The binder covers a patch of β-strands and adjoining loops on its target, an HTH LytTR-type domain-containing protein from unclassified Bacteroidota. The patch mixes aromatic and aliphatic side chains with small polar ones, and a 74-residue minibinder meets it with a helix, loops and strands. All structures and binding outcomes here come from computational prediction, not measurement.

Target sequence: MTKSNEEPLHFIKCNKELQAISLKDITYINCNGYICSIYNEEDKLIASQTKLLKNYETELEQFGFVRINRKTIINAKSIKQIDLKNRKIILTNNKIMTVSRRKLIILRKKFEN

Starting binder: MTSEEVEKKYEIVEEKKAKNQKEALKVFEEVLKKYGQPLPNKNGKDPMPIKDNLYLIALLEPDNTYTVFLFRVQ

Folding the sequences together gives this model.
């Protein structure tokens, strides 16, 4: 298993040090230009970073995150169901997200098992 | 971020509030238009370097609004 506590971004705020967010607490990341918003399973906005979606895609792919369209990367463990006909993903918290046609091909390979 | 590092090593050049992510992006882009575009390989950094020791960041506040800071490192 490649998803472990070895993921790179664990920072614990102590006094005035940087705060960290564990990847397992992240359900999806939604980016608009340079601003990426990070959401948990309760669909709560828990953090923001000045970053591009493609940087997250590259950095988090090894930890089971997958880009589903131009704006959104999701934690694959949070996928409940994929509706291939309508290009929808239903998350474990019942949030529904749209998959781009290009990304659907990649997701099909992961879920044809 | 320590209070000592913020107060002594940084000059706040712009500070603007935004009510949500979309408005924060608008403010962010207006600052870029006025002060310069991100360096090619640095636009994925947080905070984001622009040039001449200028850095741009959008911080999420506890009430889910954003504060966009442009600051200069001395």
């Amino acid at each position: 298993m490649t998803k472990s506590n070895e993921e790179p971004l664990h920072f614990i705020k102590c006094n005035k040090e940087l705060q960290a967010i564990s990847l397992k607490d992240i359900t999806y990341i939604n980016c608009n230009g340079y601003i990426c918003s990070i959401y948990n399973e309760e669909d709560k906005l828990i953090a923001s970073q000045t970053k591009l979606l493609k940087n997250y895609e590259t950095e988090l792919e090894q930890f089971g995150f997958v880009r589903i369209n131009r704006k959104t990367i999701i934690n694959a463990k949070s996928i409940k169901q994929i509706d291939l006909k309508n290009r929808k993903i239903i998350l474990t918290n019942n949030k529904i997200m749209t998959v781009s046609r290009r990304k659907l091909i990649i997701l099909r390979k992961k879920f044809e098992n | 971020m320590t209070s000592e590092e913020v107060e002594k090593k940084y000059e706040i050049v712009e500070e603007k509030k935004a009510k949500n992510q979309k408005e924060a992006l608008k403010v962010f882009e207006e600052v870029l238009k006025k002060y310069g575009q991100p360096l090619p390989n640095k636009n994925g950094k947080d905070p984001m370097p622009i040039k001449d020791n200028l850095y741009l960041i959008a911080l999420l506040e506890p009430d889910n609004t954003y504060t966009v800071f442009l600051f200069r490192v001395q």

Each step alters the baseline, the best design so far, which stays in place unless a variant improves on it.

## Step 1: positions 28 and 58

Are Phe28→Ile and Ala58→Thr predicted to enhance the binder's hold on the target? No, they sharply reduce it, and no reliable complex emerges. In the baseline, Phe28 on the second helix lies against target Tyr34, Ile35 and Thr50. Ala58, on the third strand, touches Ile35 and hydrogen-bonds to Thr50 through its own backbone. Losing the ring or adding a branched side chain could disturb this shared patch.

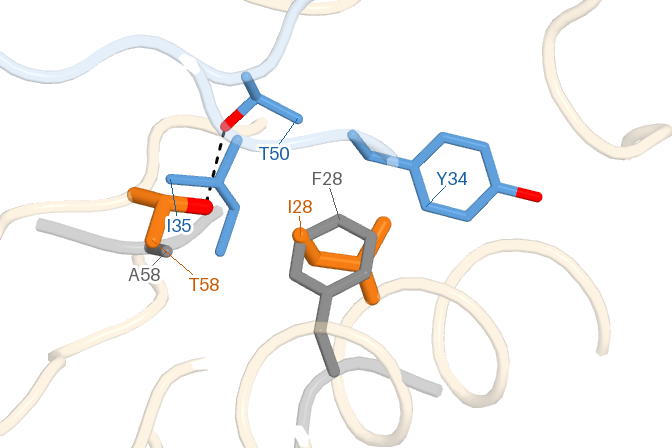
Ala58→Thr and Phe28→Ile near target Tyr34, Ile35 and Thr50, with old side chains gray, new ones orange and target residues blue. Throughout, dashed lines are the polar contacts of just the one model drawn; the text goes by what most predictions agree on, which may be fewer bonds.

## Step 2: positions 25 and 60

Do Leu25→Asn and Leu60→Lys leave predicted binding intact? No, they impair it, and the binder's placement becomes uncertain. Helical Leu25 normally rests on target Asn32 and Gly33, and Leu60, on the third strand, covers target Leu45 and Ala47. A charged lysine seems ill suited to that nonpolar pair, though either substitution could be responsible.

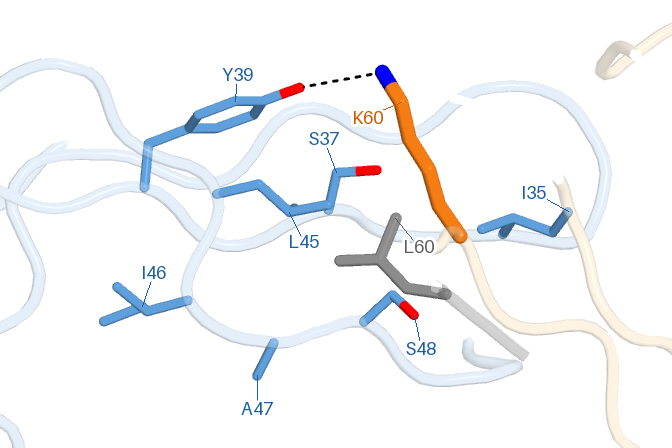
Leu60→Lys among target residues including Leu45, Ala47 and Ser48.

## Step 3: position 58

What is the best estimate: does Ala58→His strengthen, weaken or preserve binding? It preserves it, by this estimate. Histidine keeps alanine's contacts, reaches target Ser48 and Gln49, and adds hydrogen bonds to Ser48 and Thr50. But the binder shifts, gaining contacts with target Lys13 and Lys51 while its Gln21 loses hydrogen bonds to the backbone of target Asn30 and Ile35. Gains and losses appear to cancel, and Ala58 stays.

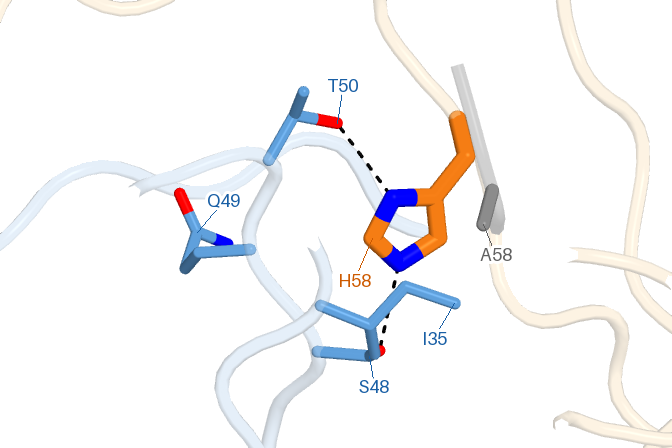
Ala58→His beside target Ile35, Ser48, Gln49 and Thr50.

## Step 4: positions 21 and 43

How would you describe the impact of Gln21→Asn and Asn43→Ile on binding? Strongly negative, most likely, with no dependable binding arrangement predicted. From the second helix, Gln21 hydrogen-bonds to target Ser37 and the backbone of Asn30 and Ile35. Asparagine has the same amide on a shorter stem and may fall short. Isoleucine also replaces a polar loop residue touching target Tyr34, so the cause is not isolated.

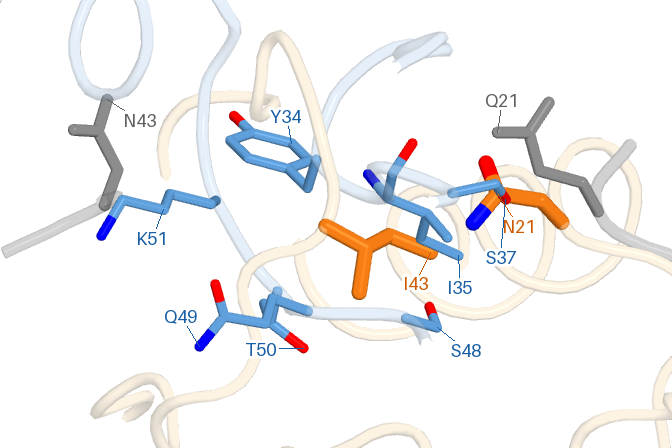
Gln21→Asn and Asn43→Ile laid onto the baseline's pose, near target Tyr34, Ile35 and Ser37.

## Step 5: positions 25 and 57

Could Leu25→Ala and Ile57→Val cost the binder some of its grip? No, the modelled grip tightens, and both enter the baseline. Alanine keeps leucine's contact with target Asn32 but leaves Gly33, while position 57, on the third strand, only grazes target Thr50 before and after. The binder shifts, bringing its Glu29 against target Tyr34. Smaller side chains may let it settle more comfortably, though neither is tested alone.

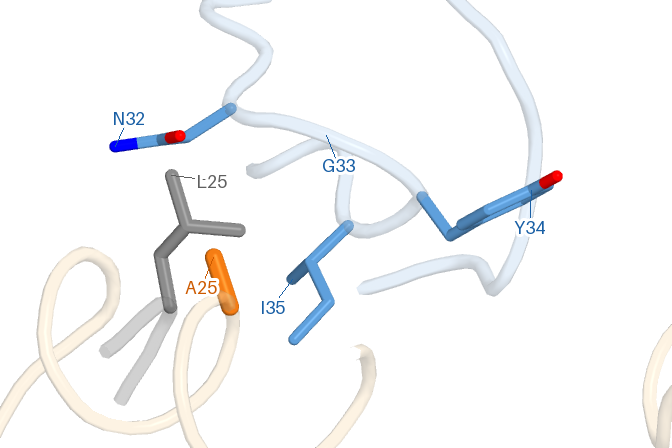
Leu25→Ala beside target Asn32, Gly33, Tyr34 and Ile35.

## Step 6: position 69

Does Phe69→Tyr enhance predicted binding? Yes, it does, and tyrosine is carried forward. The substitution adds a hydroxyl to a ring on the fourth strand. Neither residue makes lasting contact with the target, so the contacts leave this gain unexplained.

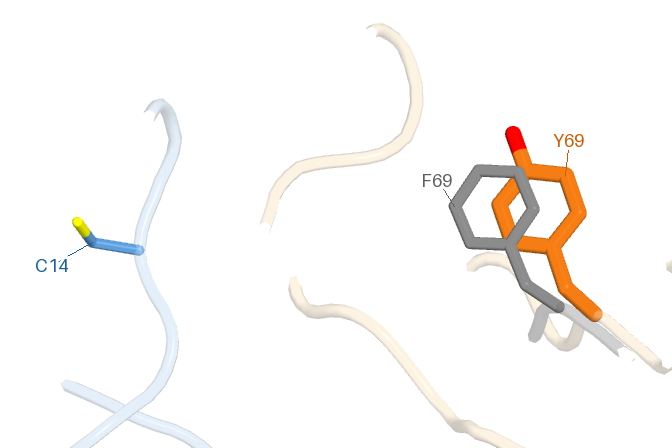
Phe69→Tyr shown with target Cys14.

## Step 7: positions 28 and 57

Does binding survive Phe28→Leu and Val57→Leu intact? No, it is predicted to suffer. Phe28 touches target Tyr34 and Thr50 in this baseline, whereas leucine touches Tyr34 and Ile35. Position 57 still just brushes Thr50. Despite new contacts from binder Pro38 and Tyr66, Gln21 loses its hydrogen bond to the backbone of target Ile35. A broad ring may fill position 28 better, although Leu57 could also contribute.

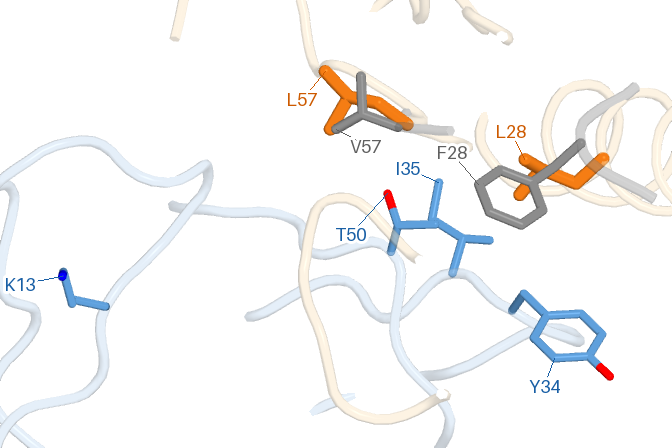
Phe28→Leu and Val57→Leu with target Lys13, Tyr34, Ile35 and Thr50.

## Step 8: positions 43 and 59

Would you estimate that Asn43→Glu and Leu59→Phe strengthen, weaken or preserve binding? They strengthen it, by this estimate, and both join the baseline. Neither old residue has a persistent target contact at this stage. The longer glutamate reaches from its loop to touch target Tyr34 and Leu52, and hydrogen-bonds to Tyr34, whose hydroxyl suits a carboxylate. Phe59, on the third strand, meets target Asn15. These gains apparently outweigh losses elsewhere, including binder Ala58's contact with target Ile35.

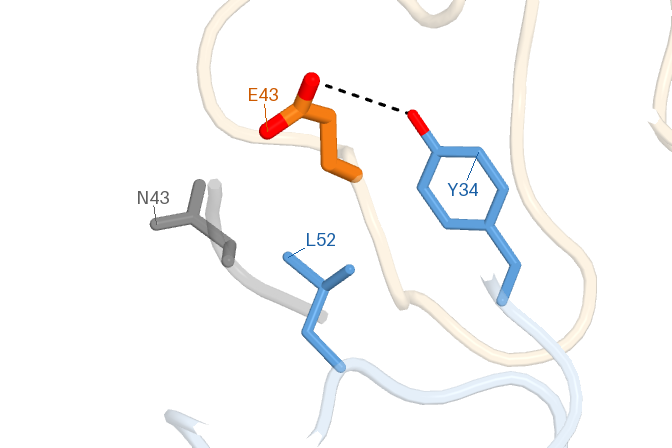
Asn43→Glu by target Tyr34 and Leu52, with the old binder laid onto the new pose.

## Step 9: positions 22 and 46

What impact do Lys22→Leu and Asp46→Ala have on binding? A heavily negative one, the prediction suggests. Helical position 22 only skims target Asn32 either way. Asp46, in a loop, lies against target Gln49 and Thr50 and hydrogen-bonds to the Thr50 backbone. Alanine keeps just the Thr50 contact. The missing carboxylate is the likelier cause, and new contacts elsewhere do not compensate.

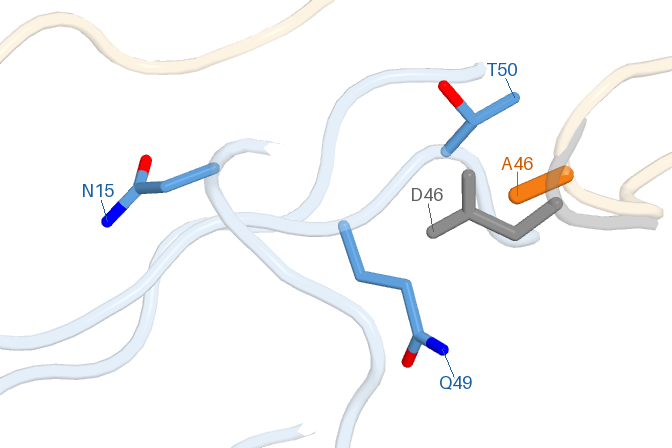
Asp46→Ala near target Asn15, Gln49 and Thr50.

## Step 10: positions 21 and 46

Might Gln21→Leu and Asp46→Leu loosen the binder's grip? Yes, the predicted grip loosens greatly, and the complex cannot be modelled with confidence. Both original side chains hydrogen-bond to the target's backbone, Gln21 at Asn30 and Ile35, and Asp46 at Thr50. Leucine offers similar bulk but cannot make these bonds, which plausibly leaves polar target groups without partners.

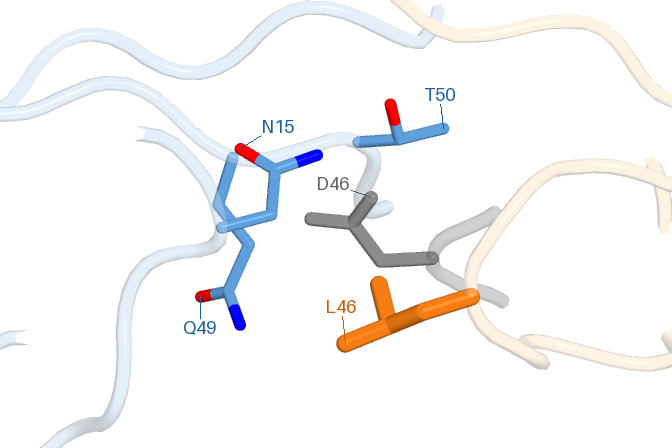
Asp46→Leu laid onto the baseline's pose, near target Asn15, Gln49 and Thr50.

## Step 11: position 59

Is Phe59→Met expected to enhance binding? No, it reduces it. The flexible methionine touches target Lys13 instead of Asn15, and binding is predicted to weaken even though binder Ala58 regains contacts with target Ile35 and Thr50. This single substitution favors phenylalanine, perhaps because its rigid, nonpolar ring fits this loop of the target better.

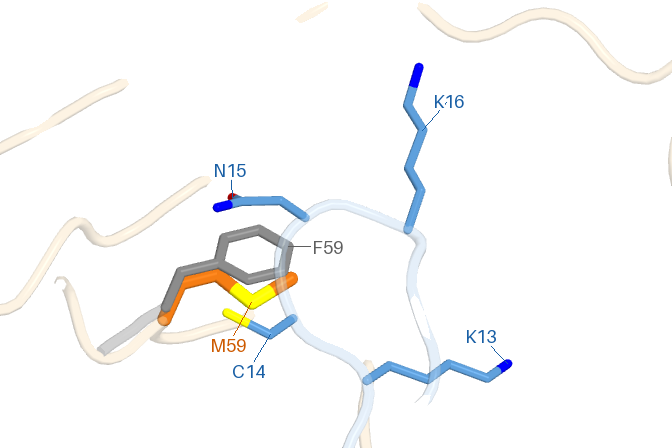
Phe59→Met beside target Lys13, Cys14, Asn15 and Lys16.

## Step 12: positions 24 and 32

Do Ala24→Lys and Leu32→Asp leave binding intact? No, they severely impair it in the prediction, which finds no convincing placement. Both sit on the second helix, where Ala24 lightly touches target Ile35 and Leu32 leans on target Tyr34. Lysine may crowd the first site, and aspartate would swap the ring's nonpolar neighbor for a charge. Either might also unsettle the binder's fold.

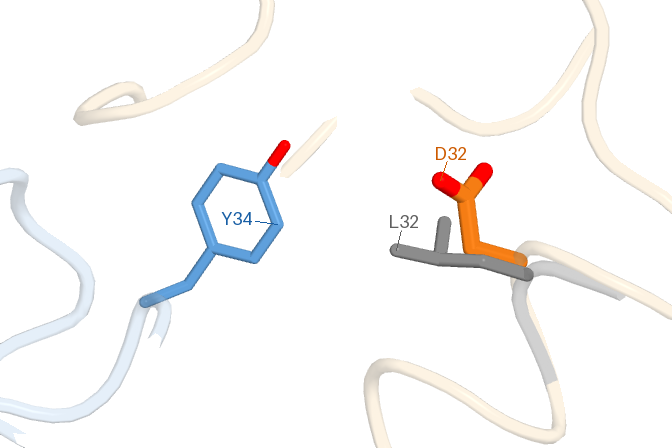
Leu32→Asp laid onto the baseline's pose, beside target Tyr34.

## Step 13: positions 1 and 45

By your best estimate, do Met1→Leu and Lys45→Glu strengthen, weaken or preserve binding? They are predicted to strengthen it, and the baseline takes both. These loop positions are peripheral: Leu1 grazes target Cys14 as well as the Leu18 that methionine brushes, and position 45 stays at the fringe of target Thr50. The charge reversal might suit nearby target lysines, but the contacts show no clear cause.

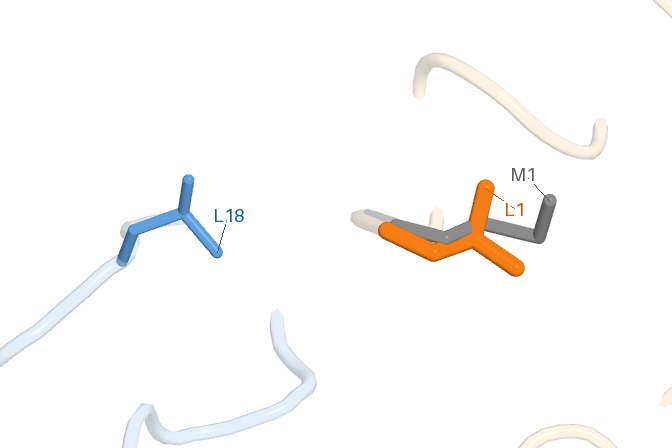
Met1→Leu near target Leu18.

## Step 14: position 46

How would you describe the effect of Asp46→His on binding? Negative, most likely. Histidine retains aspartate's contacts with target Gln49 and Thr50, including the bond to the Thr50 backbone. It even adds a further hydrogen bond to Thr50 and reaches target Ile12. Contacts alone therefore do not explain the decline; aspartate's compact shape or negative charge may be what matters.

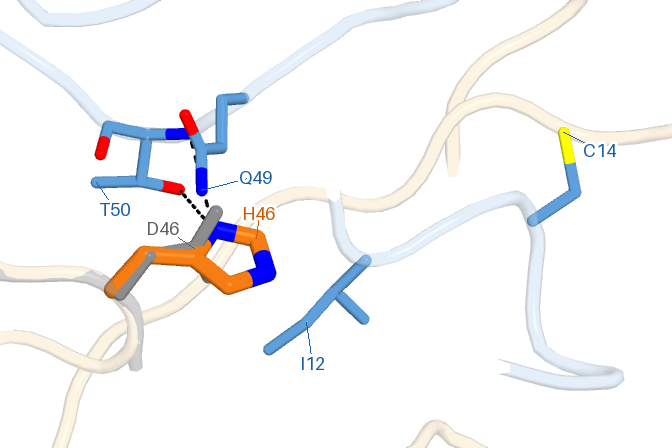
Asp46→His with target Ile12, Cys14, Gln49 and Thr50.

## Step 15: positions 28 and 46

Could Phe28→His and Asp46→Glu cost the binder some grip? Yes, the computed grip slackens greatly. His28 still meets target Tyr34, Ile35 and Thr50, and Glu46 reproduces aspartate's contacts, but binder Glu43 loses its hydrogen bond to Tyr34. A polar ring may suit this largely nonpolar patch poorly, or the longer acid may strain the loop. Keeping the same neighbors does not guarantee the same fit.

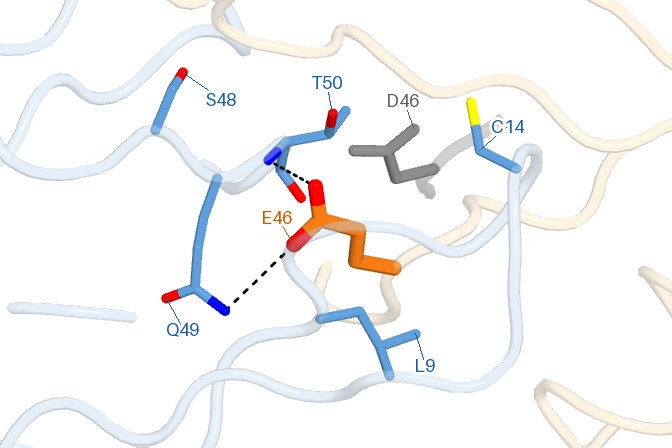
Asp46→Glu among target residues including Ser48, Gln49 and Thr50.

## Step 16: positions 59 and 60

Do Phe59→Tyr and Leu60→Glu enhance predicted binding? No, they reduce it drastically. Tyr59 gives up phenylalanine's light contact with target Cys14 and Asn15. Glu60 keeps leucine's target neighbors, Leu45, Ala47 and Ser48, and adds hydrogen bonds to Ser48. However, binder Asn64 leaves Leu45, and binder Tyr66 loses close packing with Ile35 and Ser48 while gaining a hydrogen bond to the latter. Charge on a nonpolar patch may cost more than these bonds repay, though Tyr59 could share the blame.

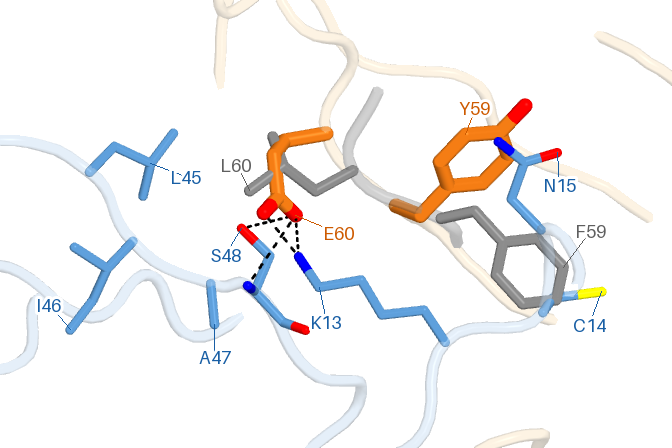
Leu60→Glu and Phe59→Tyr with target residues including Cys14, Asn15, Leu45, Ala47 and Ser48.

## The resulting design

The best design is the baseline from step 13, carrying Met1→Leu, Leu25→Ala, Asn43→Glu, Lys45→Glu, Ile57→Val, Leu59→Phe and Phe69→Tyr. Its interface is modelled with confidence, and its predicted binding is far better than the starting binder's.

Final binder: LTSEEVEKKYEIVEEKKAKNQKEAAKVFEEVLKKYGQPLPNKEGEDPMPIKDNLYLVAFLEPDNTYTVYLFRVQ

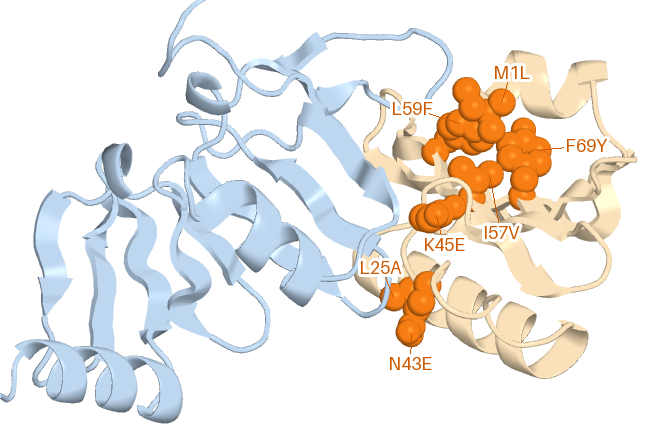
The whole final complex, with the target pale blue, the binder pale orange and side chains that differ from the start as orange spheres.

## What the target wants

The predictions favor nonpolar cover for the target's Tyr34 and Ile35, with binder Phe28 spanning both and Leu32 and Met48 flanking Tyr34. They also favor binder Leu60 over target Leu45 and Ala47. Around these patches, polar side chains need the right reach: binder Gln21 for target Ser37 and the Asn30 and Ile35 backbone, Asp46 for the Thr50 backbone, and Glu43 for Tyr34. Binder Tyr66, never varied, also hydrogen-bonds to Ser37.

At the binder's margins, the predictions prefer phenylalanine to methionine at 59, tyrosine to phenylalanine at 69, and the small Ala25 and Val57 as a pair. They argue against replacing Gln21, Phe28 or Asp46, and against charge at 32 or 60, although among these only position 46 is tested alone. Extra hydrogen bonds are no reliable gain when they come with a poorer fit or disturb existing contacts.